A binder for this site on an archaeal DUF2110 family protein faced a mixed chemical problem. Where the target's strand lay alongside its helices, aliphatic and aromatic side chains were interspersed with charged and polar groups, and covering the former meant taking water away from some of the latter.

The target sequence was: MTSNQYVAIAWEGSREESLPLQAILRTEGYVFTVEENEDFISIEVQIENESIRQLRDDVDALLVHFSSLED

The starting binder, a nanobody, was: DVQLVESGGGLVQPGGSLRLSCAYSGSISGILFMDWYRQAPGKERELVAGILVAQGDSADSTNYADSVKGRFTISRDSAKNTVYLQMNSLKPEDTAVYYCNAEKLKDLKMYHYWGQGTQVTVSS

In silico complex, binder last:
């Protein structure tokens, strides 16, 4: 059965800005990809769940983790 | 940033049908979820049906509250920037203000945009 709900969260920025994001993604066990371009880093986080309701909660949780970097 | 306008509400007898429309416009890149909520007088707003907007895939994903499964159908026409809620076999308990909602990710924050709502009344 492969009918799970799926969302991709995209981020772009400098290499310096990306390092703490990548650390959080790795530590919390998210599935993500990193693409290094000439002028910027692109990150795509893949989130999957059985329901859209749970998927929304998972996205919110990720964004809470990212907001901690502004402290 | 994102404007949402609902239409199609009205008065209908039990067993009847209505089709709600939600036209969306503005800065729509980054929208992840588009949904219909409803709120009856004195009750909390509840999710009725939702769309996870396609993420590089060929199709949107949909989900429904148990109370409307098999009776309501959510759909999206991206060429018209419109989300629909087809409501069949309507019951008095479906009476509520129906709201369109869009959830957009920007700068690692989730923004919620709401329409003004459209009244649906199911009464004999």
């Amino acid at each position: 059965m492969t009918s799970n709900q799926y969302v991709a969260i995209a981020w772009e920025g400098s290499r310096e800005e990306s390092l703490p994001l990548q650390a959080i993604l790795r530590t919390e066990g998210y599935v993500f990809t990193v693409e290094e371009n000439e002028d910027f880093i692109s990150i795509e986080v893949q989130i999957e769940n059985e329901s859209i309701r749970q998927l929304r909660d998972d996205v919110d949780a990720l964004l809470v983790h990212f907001s901690s970097l502004e402290d | 940033d994102v404007q949402l306008v609902e239409s199609g509400g009205g008065l209908v007898q039990p067993g009847g049908s209505l089709r709600l429309s939600c036209a969306y416009s503005g800065s729509i890149s980054g929208i992840l979820f588009m949904d219909w909520y409803r709120q009856a007088p004195g009750k909390e707003r509840e999710l009725v049906a939702g769309i996870l907007v396609a993420q590089g895939d060929s199709a949107d994903s949909t989900n429904y509250a148990d109370s409307v499964k098999g009776r309501f159908t959510i759909s999206r026409d991206s060429a018209k920037n419109t989300v629909y809620l087809q409501m069949n076999s309507l019951k008095p308990e479906d009476t509520a203000v129906y709201y369109c909602n869009a959830e957009k990710l920007k700068d690692l924050k989730m923004y919620h945009y709401w329409g003004q709502g459209t009244q649906v009344t199911v009464s004999s």

Residues were numbered sequentially along each chain, not by an antibody scheme. Every structure and every effect on binding described here was predicted by computation rather than measured.

In the starting model, the binder's Leu32, Leu52 and Gln55 gathered around Val7 of the target strand. Its Asp35 and Glu103 formed salt bridges with the target's helical Arg56, against which binder Phe33 also rested. From CDR3, Leu105, Leu108 and Met110 covered a hydrophobic patch made of target Ile9, Trp11, Leu63 and Phe66. Each variant was made from, and compared with, the best design so far, called the incumbent.

The first variant, Phe33→Leu with Leu52→Tyr, ranked lower than the starting design. Phe33 in CDR1 had lain against target Ile52 and Arg56, and Leu52 in CDR2 against target Val7 and Ile52. The variant could not be placed reliably, so what the new side chains did was unknown.

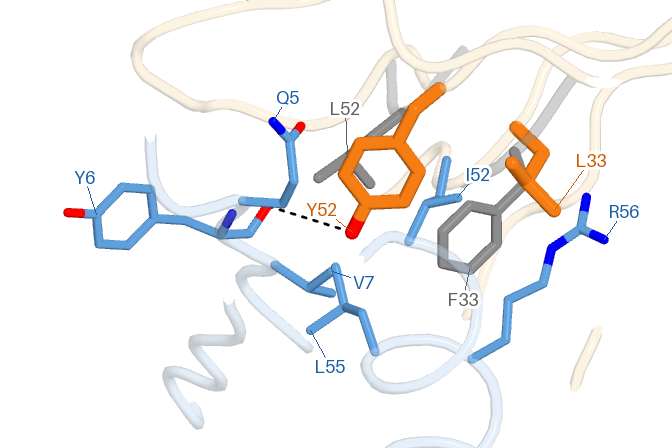
Leu52→Tyr and Phe33→Leu near target Val7, Ile52 and Arg56, with old side chains gray, new ones orange and target residues blue. Here and below, any dashes link polar atoms that lie close in one sampled model; the text follows the consensus of the predictions, so the two can differ.

Gln55→Gly with Leu108→Thr was predicted to weaken binding. Glycine removed the side chain that had touched target Val7, and threonine offered less hydrocarbon to target Trp11 and Phe66. Lost packing was a plausible cause, though no dependable structure supported it.

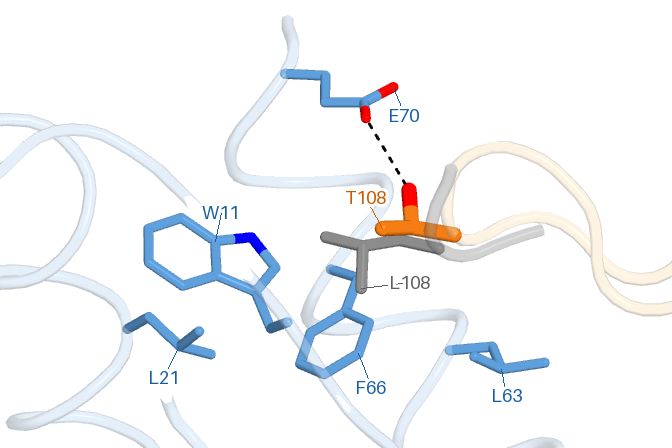
Leu108→Thr beside target Trp11, Leu21 and Phe66.

Combining Phe33→Leu with Leu108→Phe gave a poorer predicted binder. One aromatic ring was removed beside target Arg56 and another introduced at the position facing target Trp11 and Phe66. The resulting geometry was uncertain, and neither replacement could be singled out.

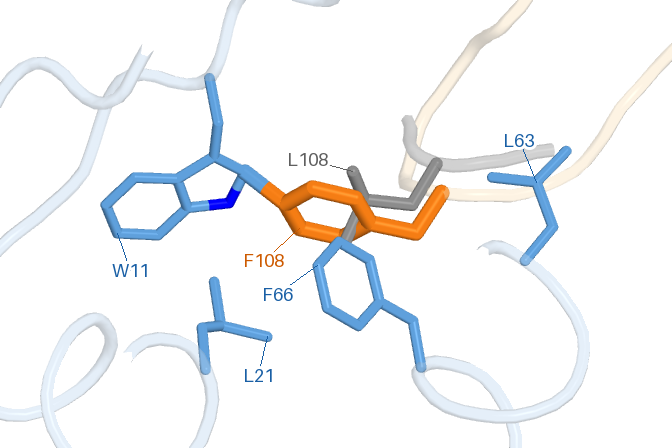
Leu108→Phe among target Trp11, Leu21, Leu63 and Phe66.

With Asp35→Leu and Leu108→Phe, predicted binding was essentially unchanged, and the starting design remained the incumbent. Leucine could not keep the aspartate's salt bridge to target Arg56, but no trustworthy model showed why the pair carried no net cost.

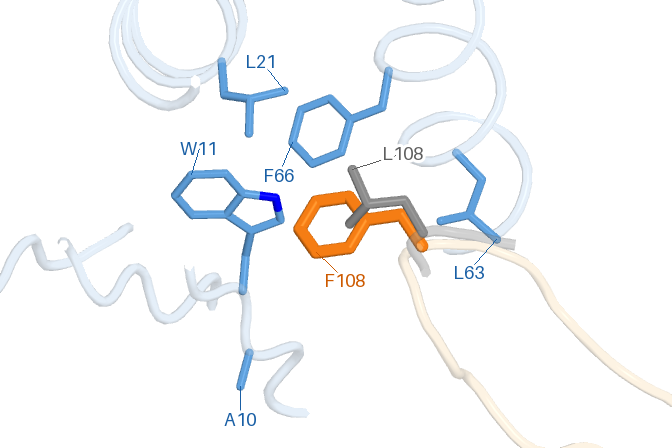
Leu108→Phe with target Ala10, Trp11 and Phe66.

The variant carrying Gly50→Leu and Leu105→Tyr ranked higher and became the incumbent. Gly50 in CDR2 had only grazed target Arg56, whereas leucine reached target Ile52. Tyr105 preserved the packing against target Ile9 and Leu63 and added a hydrogen bond to the backbone of target Ala10. Either new contact could have supplied the gain.

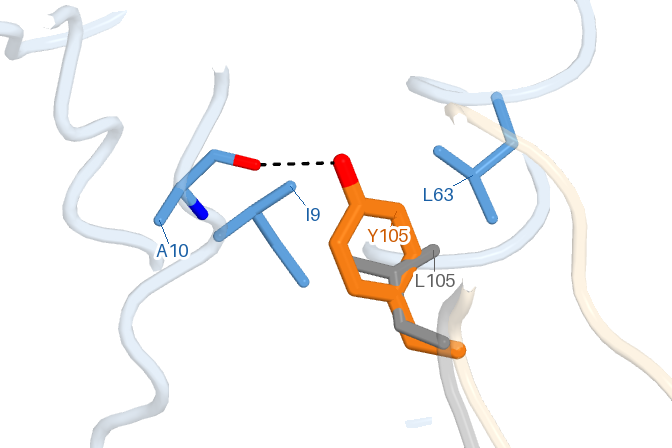
Leu105→Tyr beside target Ile9, Ala10 and Leu63.

Leu108→Asn, made alone, improved predicted binding and was kept. The leucine had touched target Trp11, Leu21 and Phe66. Asparagine retained only Trp11 of these, but hydrogen-bonded to the backbone of target Glu12. Elsewhere, the backbone of binder Tyr64 gained a hydrogen bond to target Arg53, and Tyr105 settled against target Ala10. A short amide that could pair with the strand's backbone apparently suited this position better than broader hydrophobic coverage.

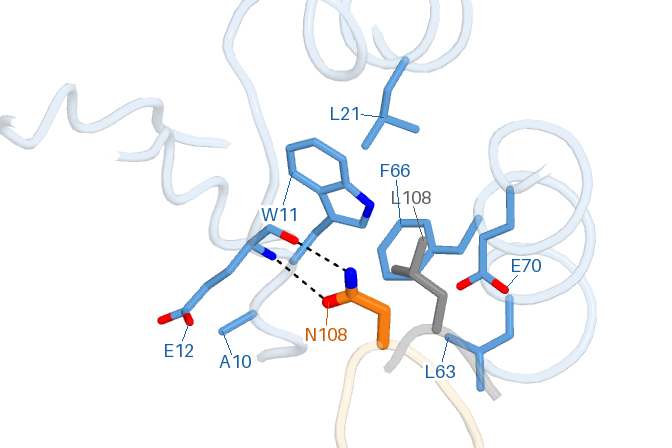
Leu108→Asn with target Trp11, Glu12 and Phe66.

Asn108→Ile with Met110→Ile sharply reduced predicted binding. Isoleucine's side chain could not reproduce the hydrogen bond to target Glu12, and at position 110 a shorter, branched group replaced the flexible methionine that had lain on target Leu63. Both losses were plausible contributors, but no reliable complex emerged.

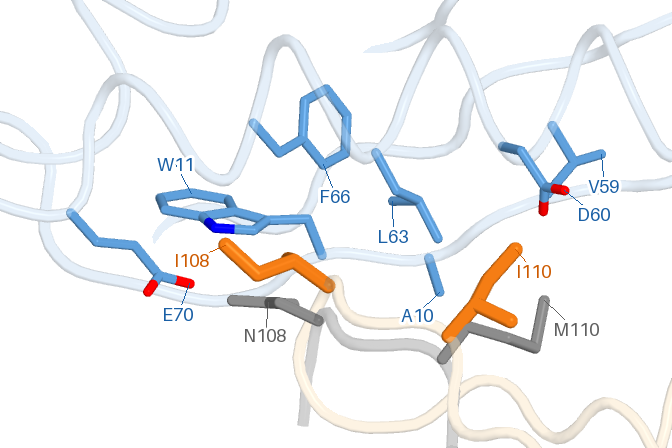
Asn108→Ile and Met110→Ile near target Trp11, Leu63 and Phe66.

Phe33→Tyr with Glu103→Asp produced a better predicted binder, which took over as incumbent. Tyrosine lay against target Arg56 as phenylalanine had. Aspartate kept the salt bridge to that arginine, while the glutamate's close approach to target Asp60 disappeared. Shortening the acid may have relieved repulsion between like charges, although its effect was not separated from the tyrosine's.

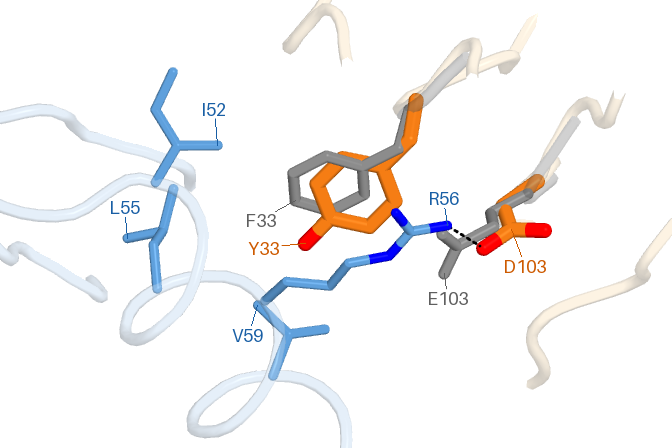
Phe33→Tyr and Glu103→Asp around target Ile52, Arg56 and Val59.

The single replacement Tyr33→Arg ranked far lower. It exchanged the ring resting on target Arg56 for a positive charge. Lost aromatic packing and repulsion between arginines were reasonable inferences, although the variant's binding geometry was unresolved.

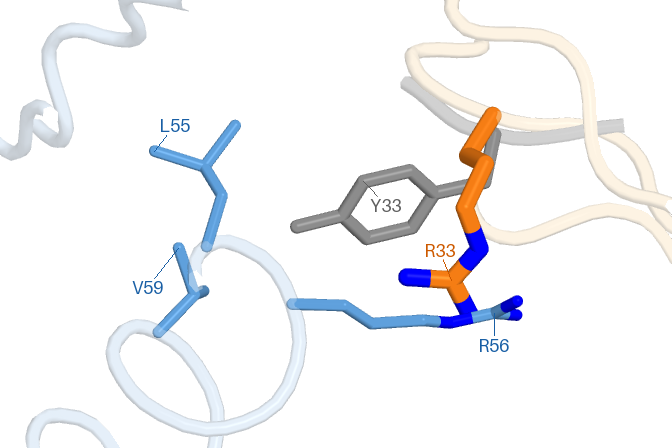
Tyr33→Arg, laid onto the earlier design's pose, near target Leu55, Arg56 and Val59.

Leu50→Gly with Lys106→Ser was predicted to strengthen binding greatly, and both were carried forward. Restoring glycine gave up the contact with target Ile52, and position 106 in CDR3 had no persistent target contact before or after. Binder Gln55 gained a hydrogen bond to the backbone of target Ala8, while binder Leu52 left target Ile52. CDR2 may have settled more favorably against the strand, but contacts at the replaced positions did not explain the gain.

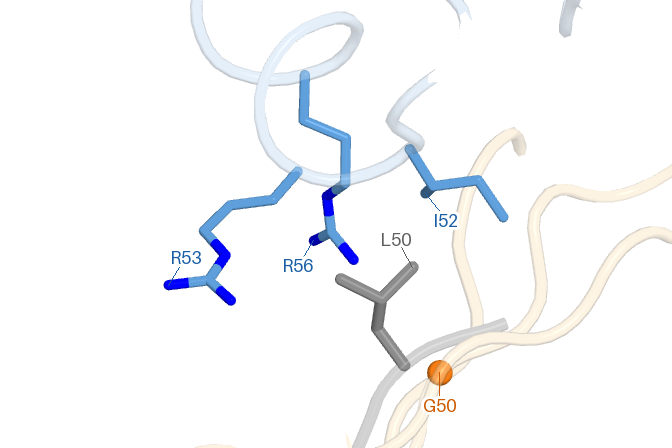
Leu50→Gly near target Ile52, Arg53 and Arg56.

Asp35→Gly with Tyr105→Trp made a much poorer predicted binder. Glycine abolished the salt bridge from position 35 to target Arg56. Tryptophan kept the backbone hydrogen bond to target Ala10 and still covered Ile9 and Leu63, but traded packing on Ala10 for Phe66. The missing salt bridge was the conspicuous loss, yet an earlier variant had tolerated removal of Asp35, so the larger ring could not be excused.

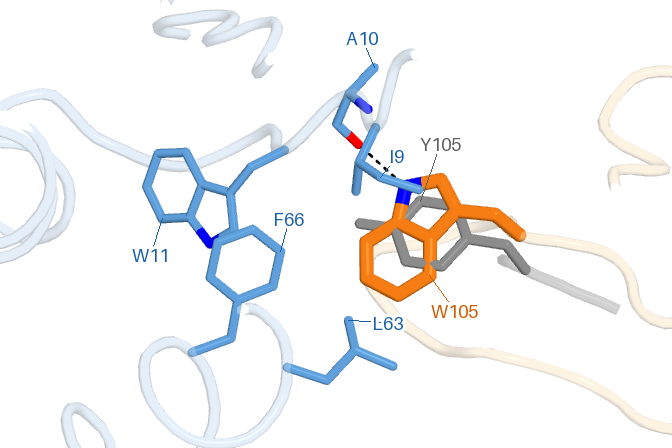
Tyr105→Trp among target Ile9, Ala10, Leu63 and Phe66.

When Tyr33→Phe and Asn108→Leu were combined, predicted binding fell steeply. Packing actually spread: Phe33 added target Ile52, Leu108 added target Phe66, and CDR2 gained contacts with target Val7, Ala8 and Ile52. This evidently did not make up for losing the tyrosine hydroxyl and the hydrogen bond to target Glu12.

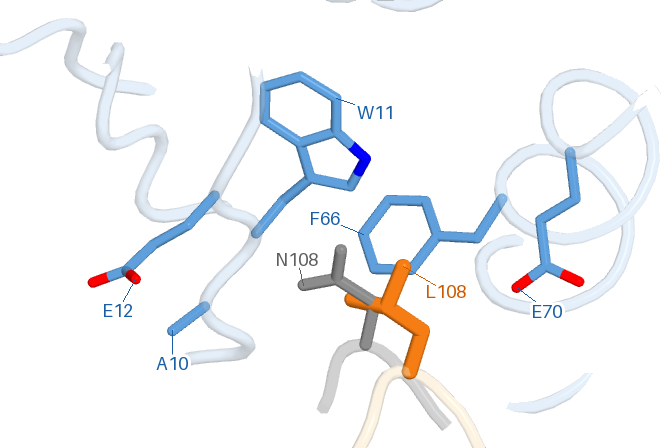
Asn108→Leu beside target Trp11, Glu12 and Phe66.

Leu32→Ile with Asn108→Leu ranked far below the incumbent. Isoleucine touched target Val7 as leucine had. Leu108 contacted target Trp11, Phe66 and Glu70 but lacked the bond to the Glu12 backbone, the likelier, though not isolated, cause.

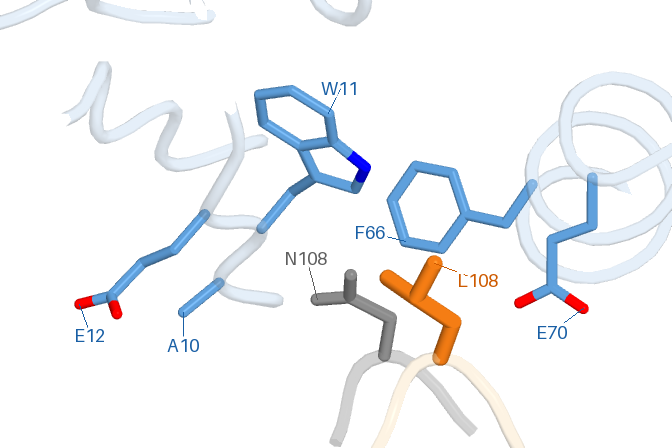
Asn108→Leu with target Trp11, Phe66 and Glu70.

The pairing of Leu52→Asn and Asp103→Glu was predicted to weaken binding severely. Leu52 had rested on target Leu55 and Asp103 had paired with target Arg56, but neither successor held a lasting contact. The binder shifted, and its Leu32 and Gln55 lost target Val7, with Gln55 also losing its hydrogen bond to target Ala8.

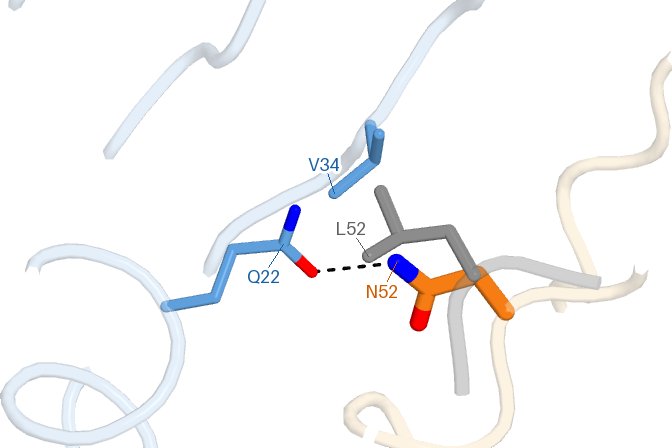
Leu52→Asn, with the old binder laid onto the new pose, near target Gln22 and Val34.

Asp103→Glu with Asn108→Leu greatly reduced predicted binding. Here glutamate maintained the salt bridge to target Arg56, while leucine again exchanged the hydrogen bond to target Glu12 for contact with Phe66. That recurring exchange pointed to position 108, although the longer acid may have contributed.

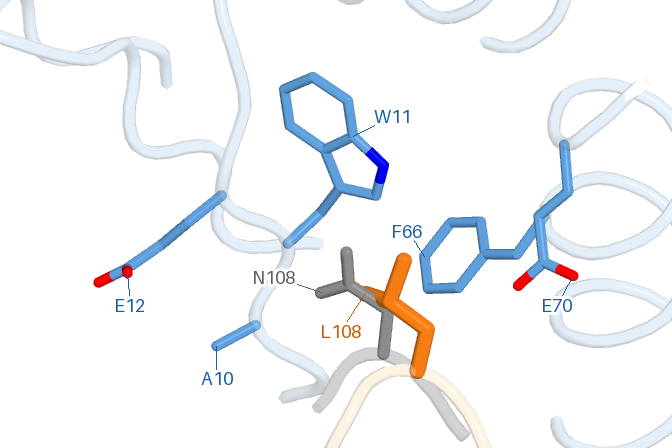
Asn108→Leu near target Ala10, Trp11, Glu12 and Phe66.

Tyr33→Glu with Gln55→Val ranked much lower. Glutamate offered target Arg56 a complementary charge but no ring, and valine lacked the amide of the residue that had touched target Val7 and bonded to the Ala8 backbone. Without a credible model of the complex, these explanations remained tentative.

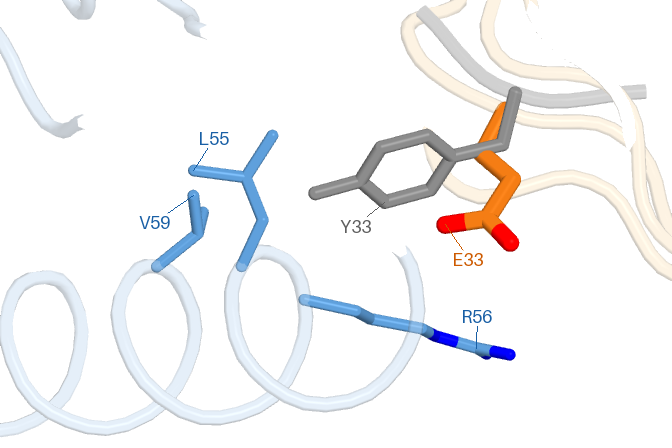
Tyr33→Glu near target Leu55, Arg56 and Val59.

The best design overall was the incumbent established by Leu50→Gly and Lys106→Ser. It ranked far higher than the start, its interface was predicted with confidence, and its net replacements were Phe33→Tyr, Glu103→Asp, Leu105→Tyr, Lys106→Ser and Leu108→Asn.

Its sequence was: DVQLVESGGGLVQPGGSLRLSCAYSGSISGILYMDWYRQAPGKERELVAGILVAQGDSADSTNYADSVKGRFTISRDSAKNTVYLQMNSLKPEDTAVYYCNADKYSDNKMYHYWGQGTQVTVSS

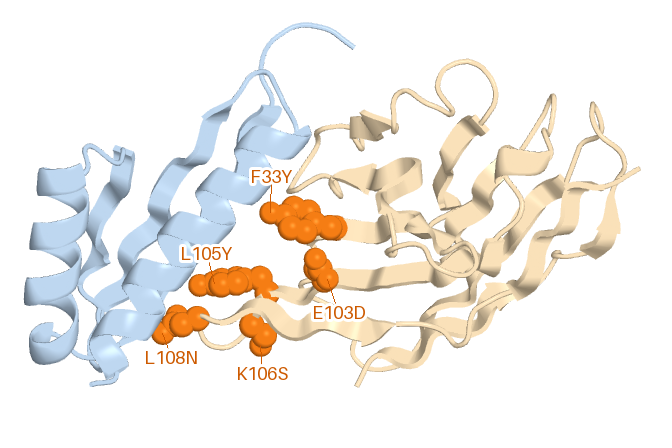
The final complex, with the target pale blue, the binder pale orange and side chains that differ from the start as orange spheres.

The predictions favored a binder that combined packing with hydrogen bonds to the target strand's backbone: Gln55 to Ala8, Tyr105 to Ala10 and, best supported, Asn108 to Glu12. Around target Arg56 they favored an aromatic ring at binder position 33 and short acids at 35 and 103. The binder's Leu32, Leu52 and Met110 supplied hydrophobic cover for target Val7, Leu55 and Leu63, respectively, and its Lys109 paired with target Glu70. Small residues at binder positions 50 and 106 were favored as a pair, despite making no steady contact. The predictions argued against arginine at 33 and against trading the amide at 108 for a hydrophobic side chain, even one that touched more of the target.